The starting design is a 117-residue nanobody (VHH) modelled against the ribonuclease P protein component of a candidate division WOR-3 bacterium. It sits mainly along the target's C-terminal helix. All structures and binding outcomes described here are computed, not measured.

Target sequence: MRESLKRVEIVRHRRAVISIAQQGKRIVSPLFTLKYLKTETHNPARRIAFHLSSKIHGAVIRNLLKRRLREIYRRNKEWLPAGYDYIVQVRPGAENLSYEALKQEIRKLFWGVSACSQDSSCS

Starting design: QVQLQESGGGLVEAGGSLRLSCLGSGLISSFESFGWFRQAPGKEREFVASITNRRGIPNYADSVKGRFTISRDNAKNTVYLQMSSLKPEDTAVYYCAGLKNTLIIVWGQGTQVTVSS

Predicted complex (target, then binder):
Amino acid sequence: MRESLKRVEIVRHRRAVISIAQQGKRIVSPLFTLKYLKTETHNPARRIAFHLSSKIHGAVIRNLLKRRLREIYRRNKEWLPAGYDYIVQVRPGAENLSYEALKQEIRKLFWGVSACSQDSSCS
Amino acid sequence: QVQLQESGGGLVEAGGSLRLSCLGSGLISSFESFGWFRQAPGKEREFVASITNRRGIPNYADSVKGRFTISRDNAKNTVYLQMSSLKPEDTAVYYCAGLKNTLIIVWGQGTQVTVSS
């Protein structure tokens, strides 16, 4: 049961990924782009995917970065509105951030989504 | 230059209430949102509550929903956190923060809240 809930939190369906890319709102920073779209159902869950640039080389480096990003999400997902699908595109340079710097960058993006989704104040 | 200063922390018994204040100096109209965060010893700083600048829409961490209320007084450039039904696990340094230009967080210096059993 709990394993199923974690899999529901992952944006895995190709159609959902395409819809977010084409119709979603976005927040852009130097190393990250966060795209998000309200789901078609009244599902209160959050779903997220992390898409690392292919220019981030090395299996060890990529796996460490993914692990760090998932941990940061798990500890900070309450910032994000429920009922949305999220994609974080990760650009080269993110692998060079300390864990704390990475955490602060992701927190800024998540807070920005909360403000934008509720206030339409994003530019 | 905008600065944020917290006040209102202190020692309170479990079940009690406390109101934190965050005074903004400078041009706070440029902020998109204000928030409260907290950090207990040995733990990471965590989100508590936020309120959007334009429409005043609040958001809360699950652990504080129903017990804490965030609000604003625009005339006083002040953001409040009303804390009720306090528990020992609410003990932390509480930080006020503002989100500017979507990407910049301005932090206050923090105020200690201690909840005794």

Numbering is sequential along each chain, and residues belong to the binder unless marked as the target's. Ser33, Phe37, Ala97, Leu99 and Ile105 surround target Trp111. In CDR2, Thr52, Arg54 and Arg55 hydrogen-bond to target Asp119, and Ile57 rests against target Gln118. In the framework, Phe47 meets target Trp79 and Glu44 forms a salt bridge with target Lys103.

## Variant 1

With p.Ile57Val/p.Ile105Glu applied, predicted binding is reduced. In the parent sequence, Ile57 contacts target Gln118, and Ile105 lies against target Lys108 and Trp111. The mutations shorten the former side chain and charge the latter, but the variant cannot be placed reliably, so its contacts do not explain the decline.

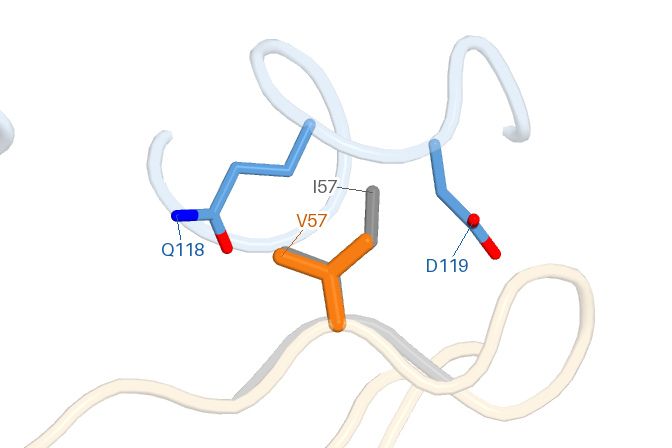
p.Ile57Val overlaid on the parent pose near target Gln118 and Asp119, with the old side chain gray, the new one orange and target residues blue. Here and below, any dashes link polar atoms that lie close in one sampled model; only those that persist from model to model count as bonds in the text.

## Variant 2

Under p.Arg54Ile/p.Thr102Lys, computed affinity falls sharply. Arg54 originally hydrogen-bonds to target Asp119, and Thr102 in CDR3 touches target Ile27. No dependable pose emerges. Losing a polar side chain beside aspartate or adding a charge beside isoleucine could each be costly.

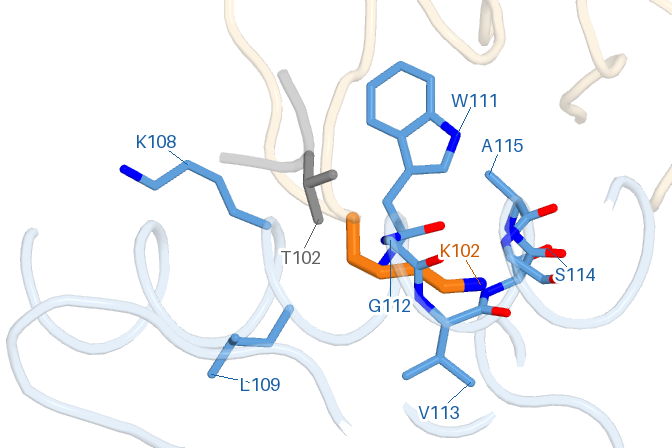
p.Thr102Lys overlaid on the parent pose, with target residues including Lys108, Leu109 and Trp111.

## Variant 3

For the p.Glu32Leu variant, the interface is predicted to bind far better. Glu32 in CDR1 only grazes target Ala115, Asp119 and Ser121, whereas leucine settles against target Cys122. The gain plausibly comes from adding nonpolar contact and removing a negative charge near target Asp119. Arg54 also gains contact with target Ser121, although its hydrogen bond to the target Asp119 backbone is lost. This variant becomes the parent sequence.

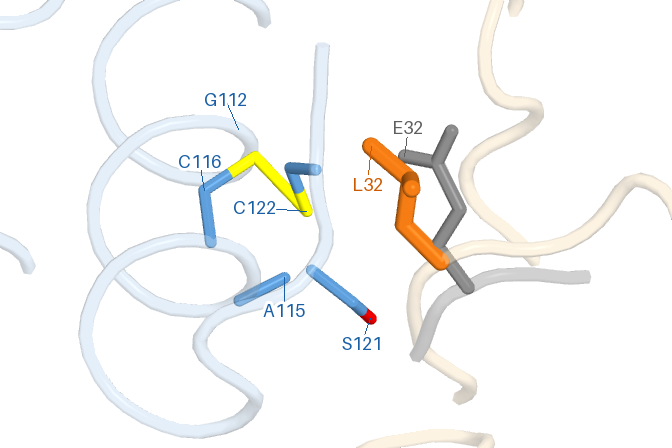
p.Glu32Leu with target Gly112, Ala115, Cys116, Ser121 and Cys122.

## Variant 4

With p.Gly35Arg/p.Ile105Leu in place, the binder is expected to fall far short of the parent sequence. Gly35 lies just within reach of target Trp111, and Ile105 contacts that ring and target Lys108. The variant's placement is uncertain. Arginine may be too large for the space glycine leaves, but its effect cannot be separated from that of Leu105.

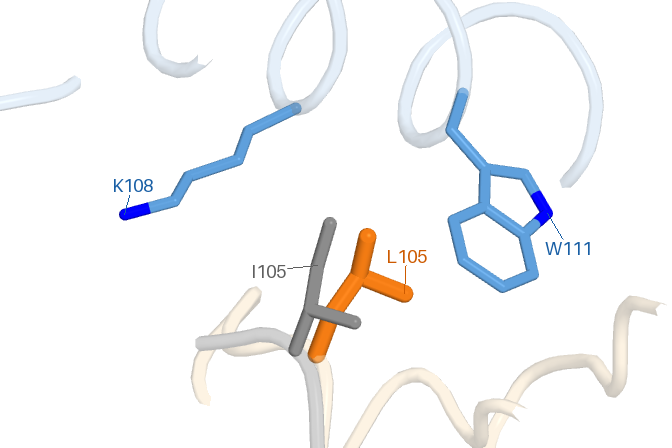
p.Ile105Leu overlaid on the parent pose beside target Lys108 and Trp111.

## Variant 5

The p.Thr52Leu/p.Ile57Phe variant shows greatly reduced binding in the model. Leu52 touches target Ala115 and Gln118 but lacks threonine's hydrogen bond to target Asp119, while Phe57 keeps the contact with target Gln118. The backbones of Arg54 and Arg55 also lose their hydrogen bonds to target Asp119, suggesting that the bulkier pair disrupts the polar network of CDR2.

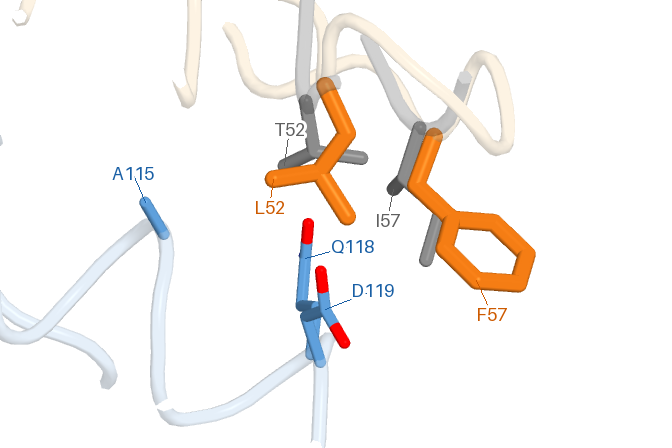
p.Thr52Leu/p.Ile57Phe with target Ala115, Gln118 and Asp119.

## Variant 6

With p.Leu32Ile/p.Leu99Glu in place, the binder is predicted to underperform the parent sequence by a wide margin. Leu32 had contacted target Cys122, and Leu99 target Trp111, but the new contacts cannot be assigned with confidence. A carboxylate is probably a poor substitute for leucine against the indole ring, though altered branching at position 32 may also matter.

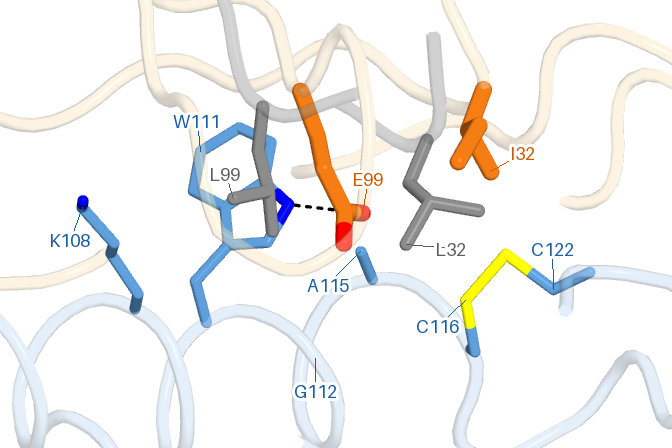
p.Leu32Ile/p.Leu99Glu with target residues including Trp111, Cys116 and Cys122.

## Variant 7

With p.Ile57Thr applied, predicted binding is roughly maintained. Threonine, β-branched like isoleucine, still lies against target Gln118, so this contact does not seem to need a fully nonpolar side chain. The mutation is not carried forward.

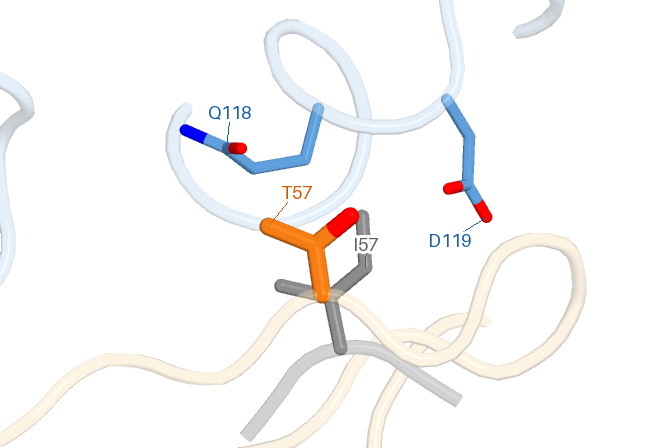
p.Ile57Thr with target Gln118 and Asp119.

## Variant 8

Under p.Asn53Asp, modelled affinity drops steeply. In the parent sequence, the Asn53 backbone hydrogen-bonds to target Asp119. The variant has no reliable pose, but because aspartate is nearly the same shape as asparagine, repulsion from the target carboxylate is a reasonable inference.

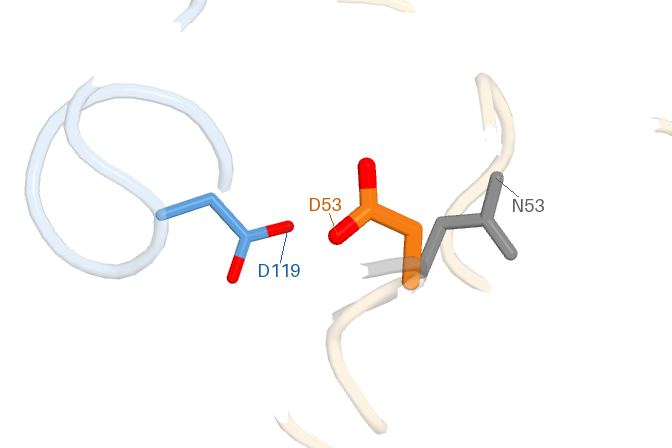
p.Asn53Asp overlaid on the parent pose beside target Asp119.

## Variant 9

For the p.Ile28Leu variant, the interface is computed to bind about as well as before. Neither residue makes a persistent target contact at this CDR1 position, which is consistent with the neutral result. The parent sequence keeps Ile28.

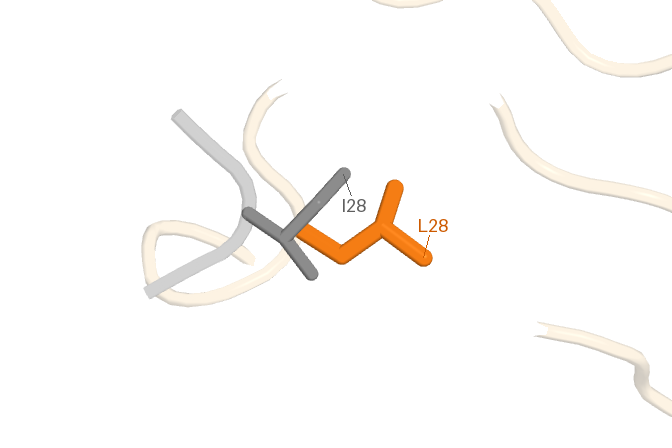
p.Ile28Leu, with no target residue near enough to be drawn.

## Variant 10

With p.Leu99Glu in place, the binder is expected to bind far more weakly than the parent sequence. Leu99 lies against target Trp111, and with glutamate the complex is no longer confidently modelled. This mutation alone suffices for a loss like that of variant 6, probably because it puts a charge into a nonpolar contact.

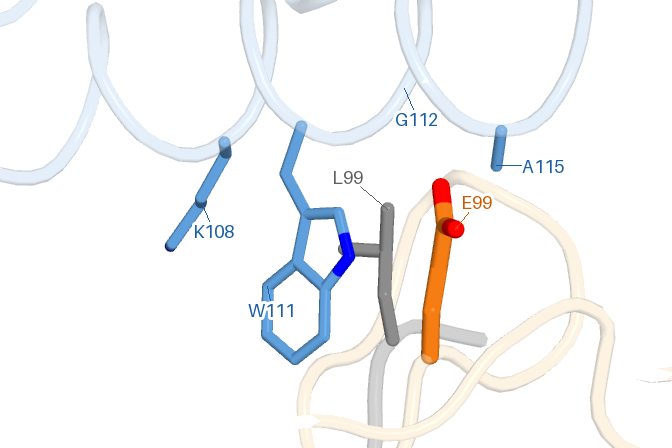
p.Leu99Glu overlaid on the parent pose with target Lys108, Trp111, Gly112 and Ala115.

## Variant 11

The p.Ser33Trp/p.Arg55His variant shows much weaker predicted binding. Ser33 normally touches and hydrogen-bonds to target Trp111, while Arg55 lies along target Asp119 and bonds to it through the binder backbone. The new arrangement is unresolved. Tryptophan may crowd the target ring, and histidine gives up most of the positive charge beside the aspartate, so either could be responsible.

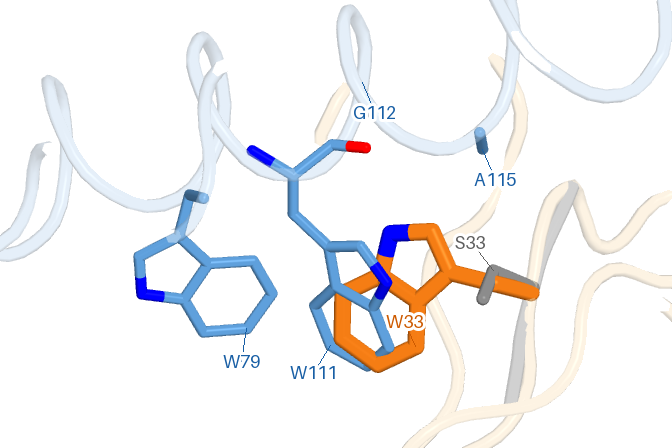
p.Ser33Trp overlaid on the parent pose with target Trp79, Trp111, Gly112 and Ala115.

## Variant 12

With p.Asn53Ser/p.Ile57Thr applied, computed binding is greatly reduced. The original residues contact target Asp119 and Gln118, respectively, and the variant yields no trustworthy pose. Since Thr57 alone is tolerated in the same parent sequence, Ser53 is the likelier cause. Serine is uncharged, so repulsion cannot be the whole explanation for this position's sensitivity.

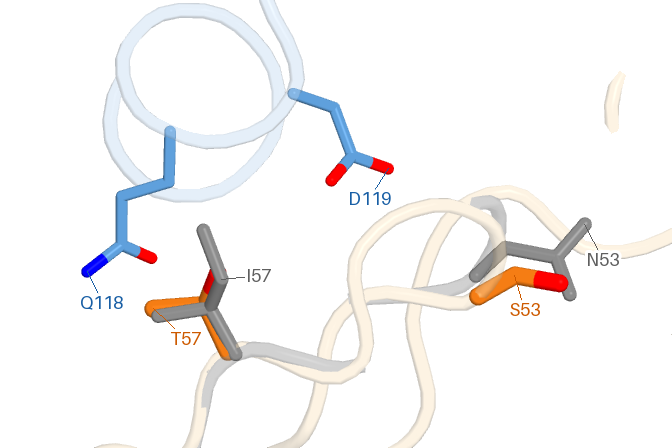
p.Asn53Ser/p.Ile57Thr overlaid on the parent pose beside target Gln118 and Asp119.

## Variant 13

Under p.Lys100Thr/p.Ile105Glu, predicted affinity rises. Glu105 keeps isoleucine's contacts with target Lys108 and Trp111 and adds a salt bridge to target Arg107. Position 100 makes no lasting target contact before or after. Elsewhere, Leu32 reaches target Cys116, Thr52 meets target Ala115, and Arg54 regains its bond to the target Asp119 backbone.

Both mutations make CDR3 more negative, which may suit this basic stretch of helix, but neither is tested alone. Glu105 also occurs in the unfavorable variant 1, so any benefit may depend on context. Both mutations join Leu32 in the new parent sequence.

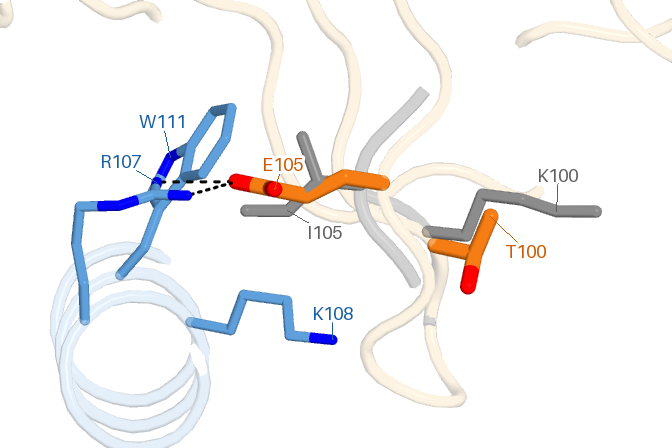
p.Lys100Thr/p.Ile105Glu with target Arg107, Lys108 and Trp111.

## Variant 14

For the p.Ser33Ala/p.Asn53Gly variant, the modelled interface binds far worse. Ala33 stays against target Trp111 but loses serine's hydrogen bond. Gly53 only brushes target Asp119, without the backbone hydrogen bond that Asn53 makes. This variant alone does not show which loss matters.

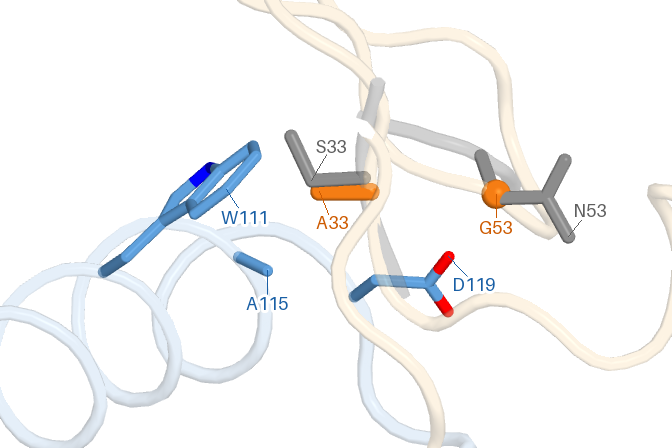
p.Ser33Ala/p.Asn53Gly with target Trp111, Ala115 and Asp119.

## Variant 15

With p.Asn53Gly in place, the binder falls far below the parent sequence in predicted binding. The backbone hydrogen bond to target Asp119 again disappears, as does the close contact of Leu32, Arg54 and Leu103 with target Cys116, Asp119 and Leu109, respectively. Glycine could in principle make the same backbone bond, so the asparagine side chain probably holds CDR2 in a suitable shape. That would also fit the results with aspartate and serine.

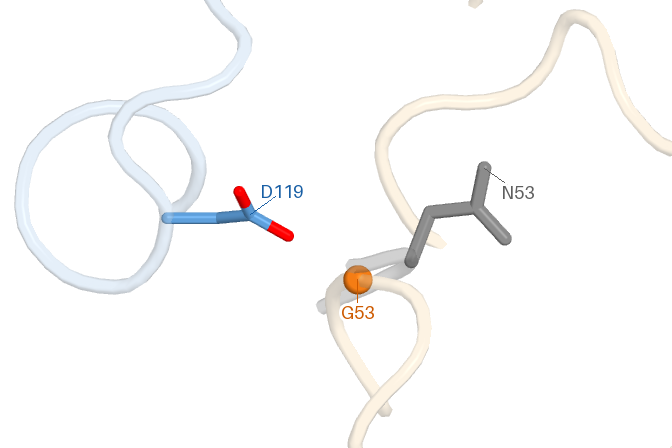
p.Asn53Gly beside target Asp119.

## Variant 16

With p.Ser33Ala in place, the binder is expected to roughly match the parent sequence. Alanine preserves the contact with target Trp111 without the hydrogen bond, and Arg54 loses its bond to the target Asp119 backbone. These bonds appear dispensable, which points to Gly53 as the cause in variant 14. Ser33 is retained.

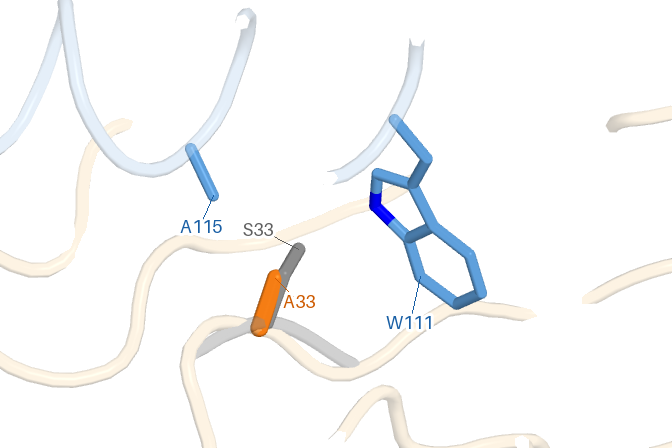
p.Ser33Ala with target Trp111 and Ala115.

## Variant 17

The p.Ile57Val variant shows essentially unchanged binding in the model. Valine is shorter but still reaches target Gln118. Val57 and Glu105, unfavorable together in variant 1, are thus tolerated alongside Leu32 and Thr100, a difference the contacts do not explain. The parent sequence keeps Ile57.

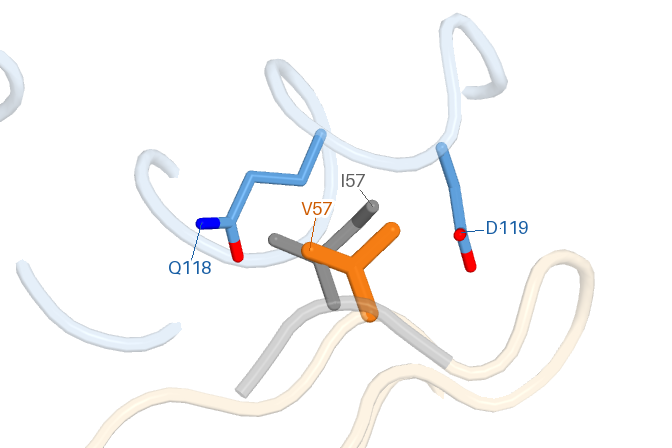
p.Ile57Val with target Gln118 and Asp119.

## Final design

The best design is variant 13, which carries p.Glu32Leu/p.Lys100Thr/p.Ile105Glu. It is predicted to bind far better than the starting design, and its interface is modelled with moderate confidence.

Final sequence: QVQLQESGGGLVEAGGSLRLSCLGSGLISSFLSFGWFRQAPGKEREFVASITNRRGIPNYADSVKGRFTISRDNAKNTVYLQMSSLKPEDTAVYYCAGLTNTLIEVWGQGTQVTVSS

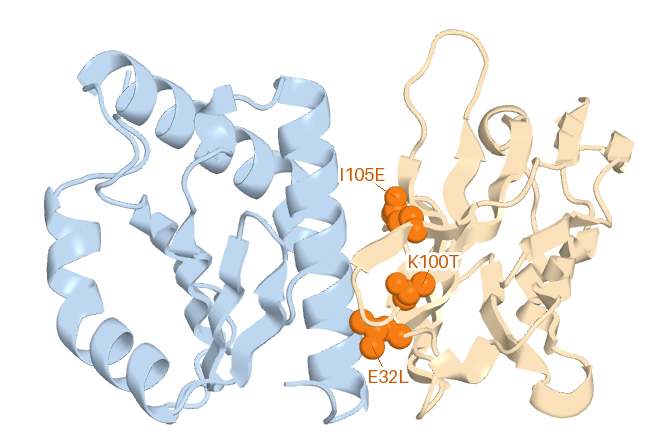
The whole final complex, with the target pale blue, the binder pale orange and side chains that differ from the start as orange spheres.

## What the predictions favor

Around target Trp111, the predictions favor a largely nonpolar surface that includes Phe37 and Leu99, with a small residue, serine or alanine, at position 33. Leucine is much preferred to glutamate at position 32, facing target Cys116 and Cys122. Glu105, which pairs with target Arg107, is favored in combination with Thr100. Phe47 against target Trp79 and Glu44 against target Lys103 persist from the start, but their importance is untested.

Around target Gln118 and Asp119, the predictions favor an intact hydrogen-bonding loop of Thr52, Asn53, Arg54 and Arg55, with the most direct evidence for Asn53. Position 57 accepts any of the β-branched residues isoleucine, valine and threonine.

The clearest changes to avoid are glutamate at position 99 and replacement of Asn53. On the weaker evidence of paired mutations, the predictions also disfavor bulky residues at positions 33 and 35, and substitutions at 52, 54 or 55 that may loosen the loop's hold on target Asp119.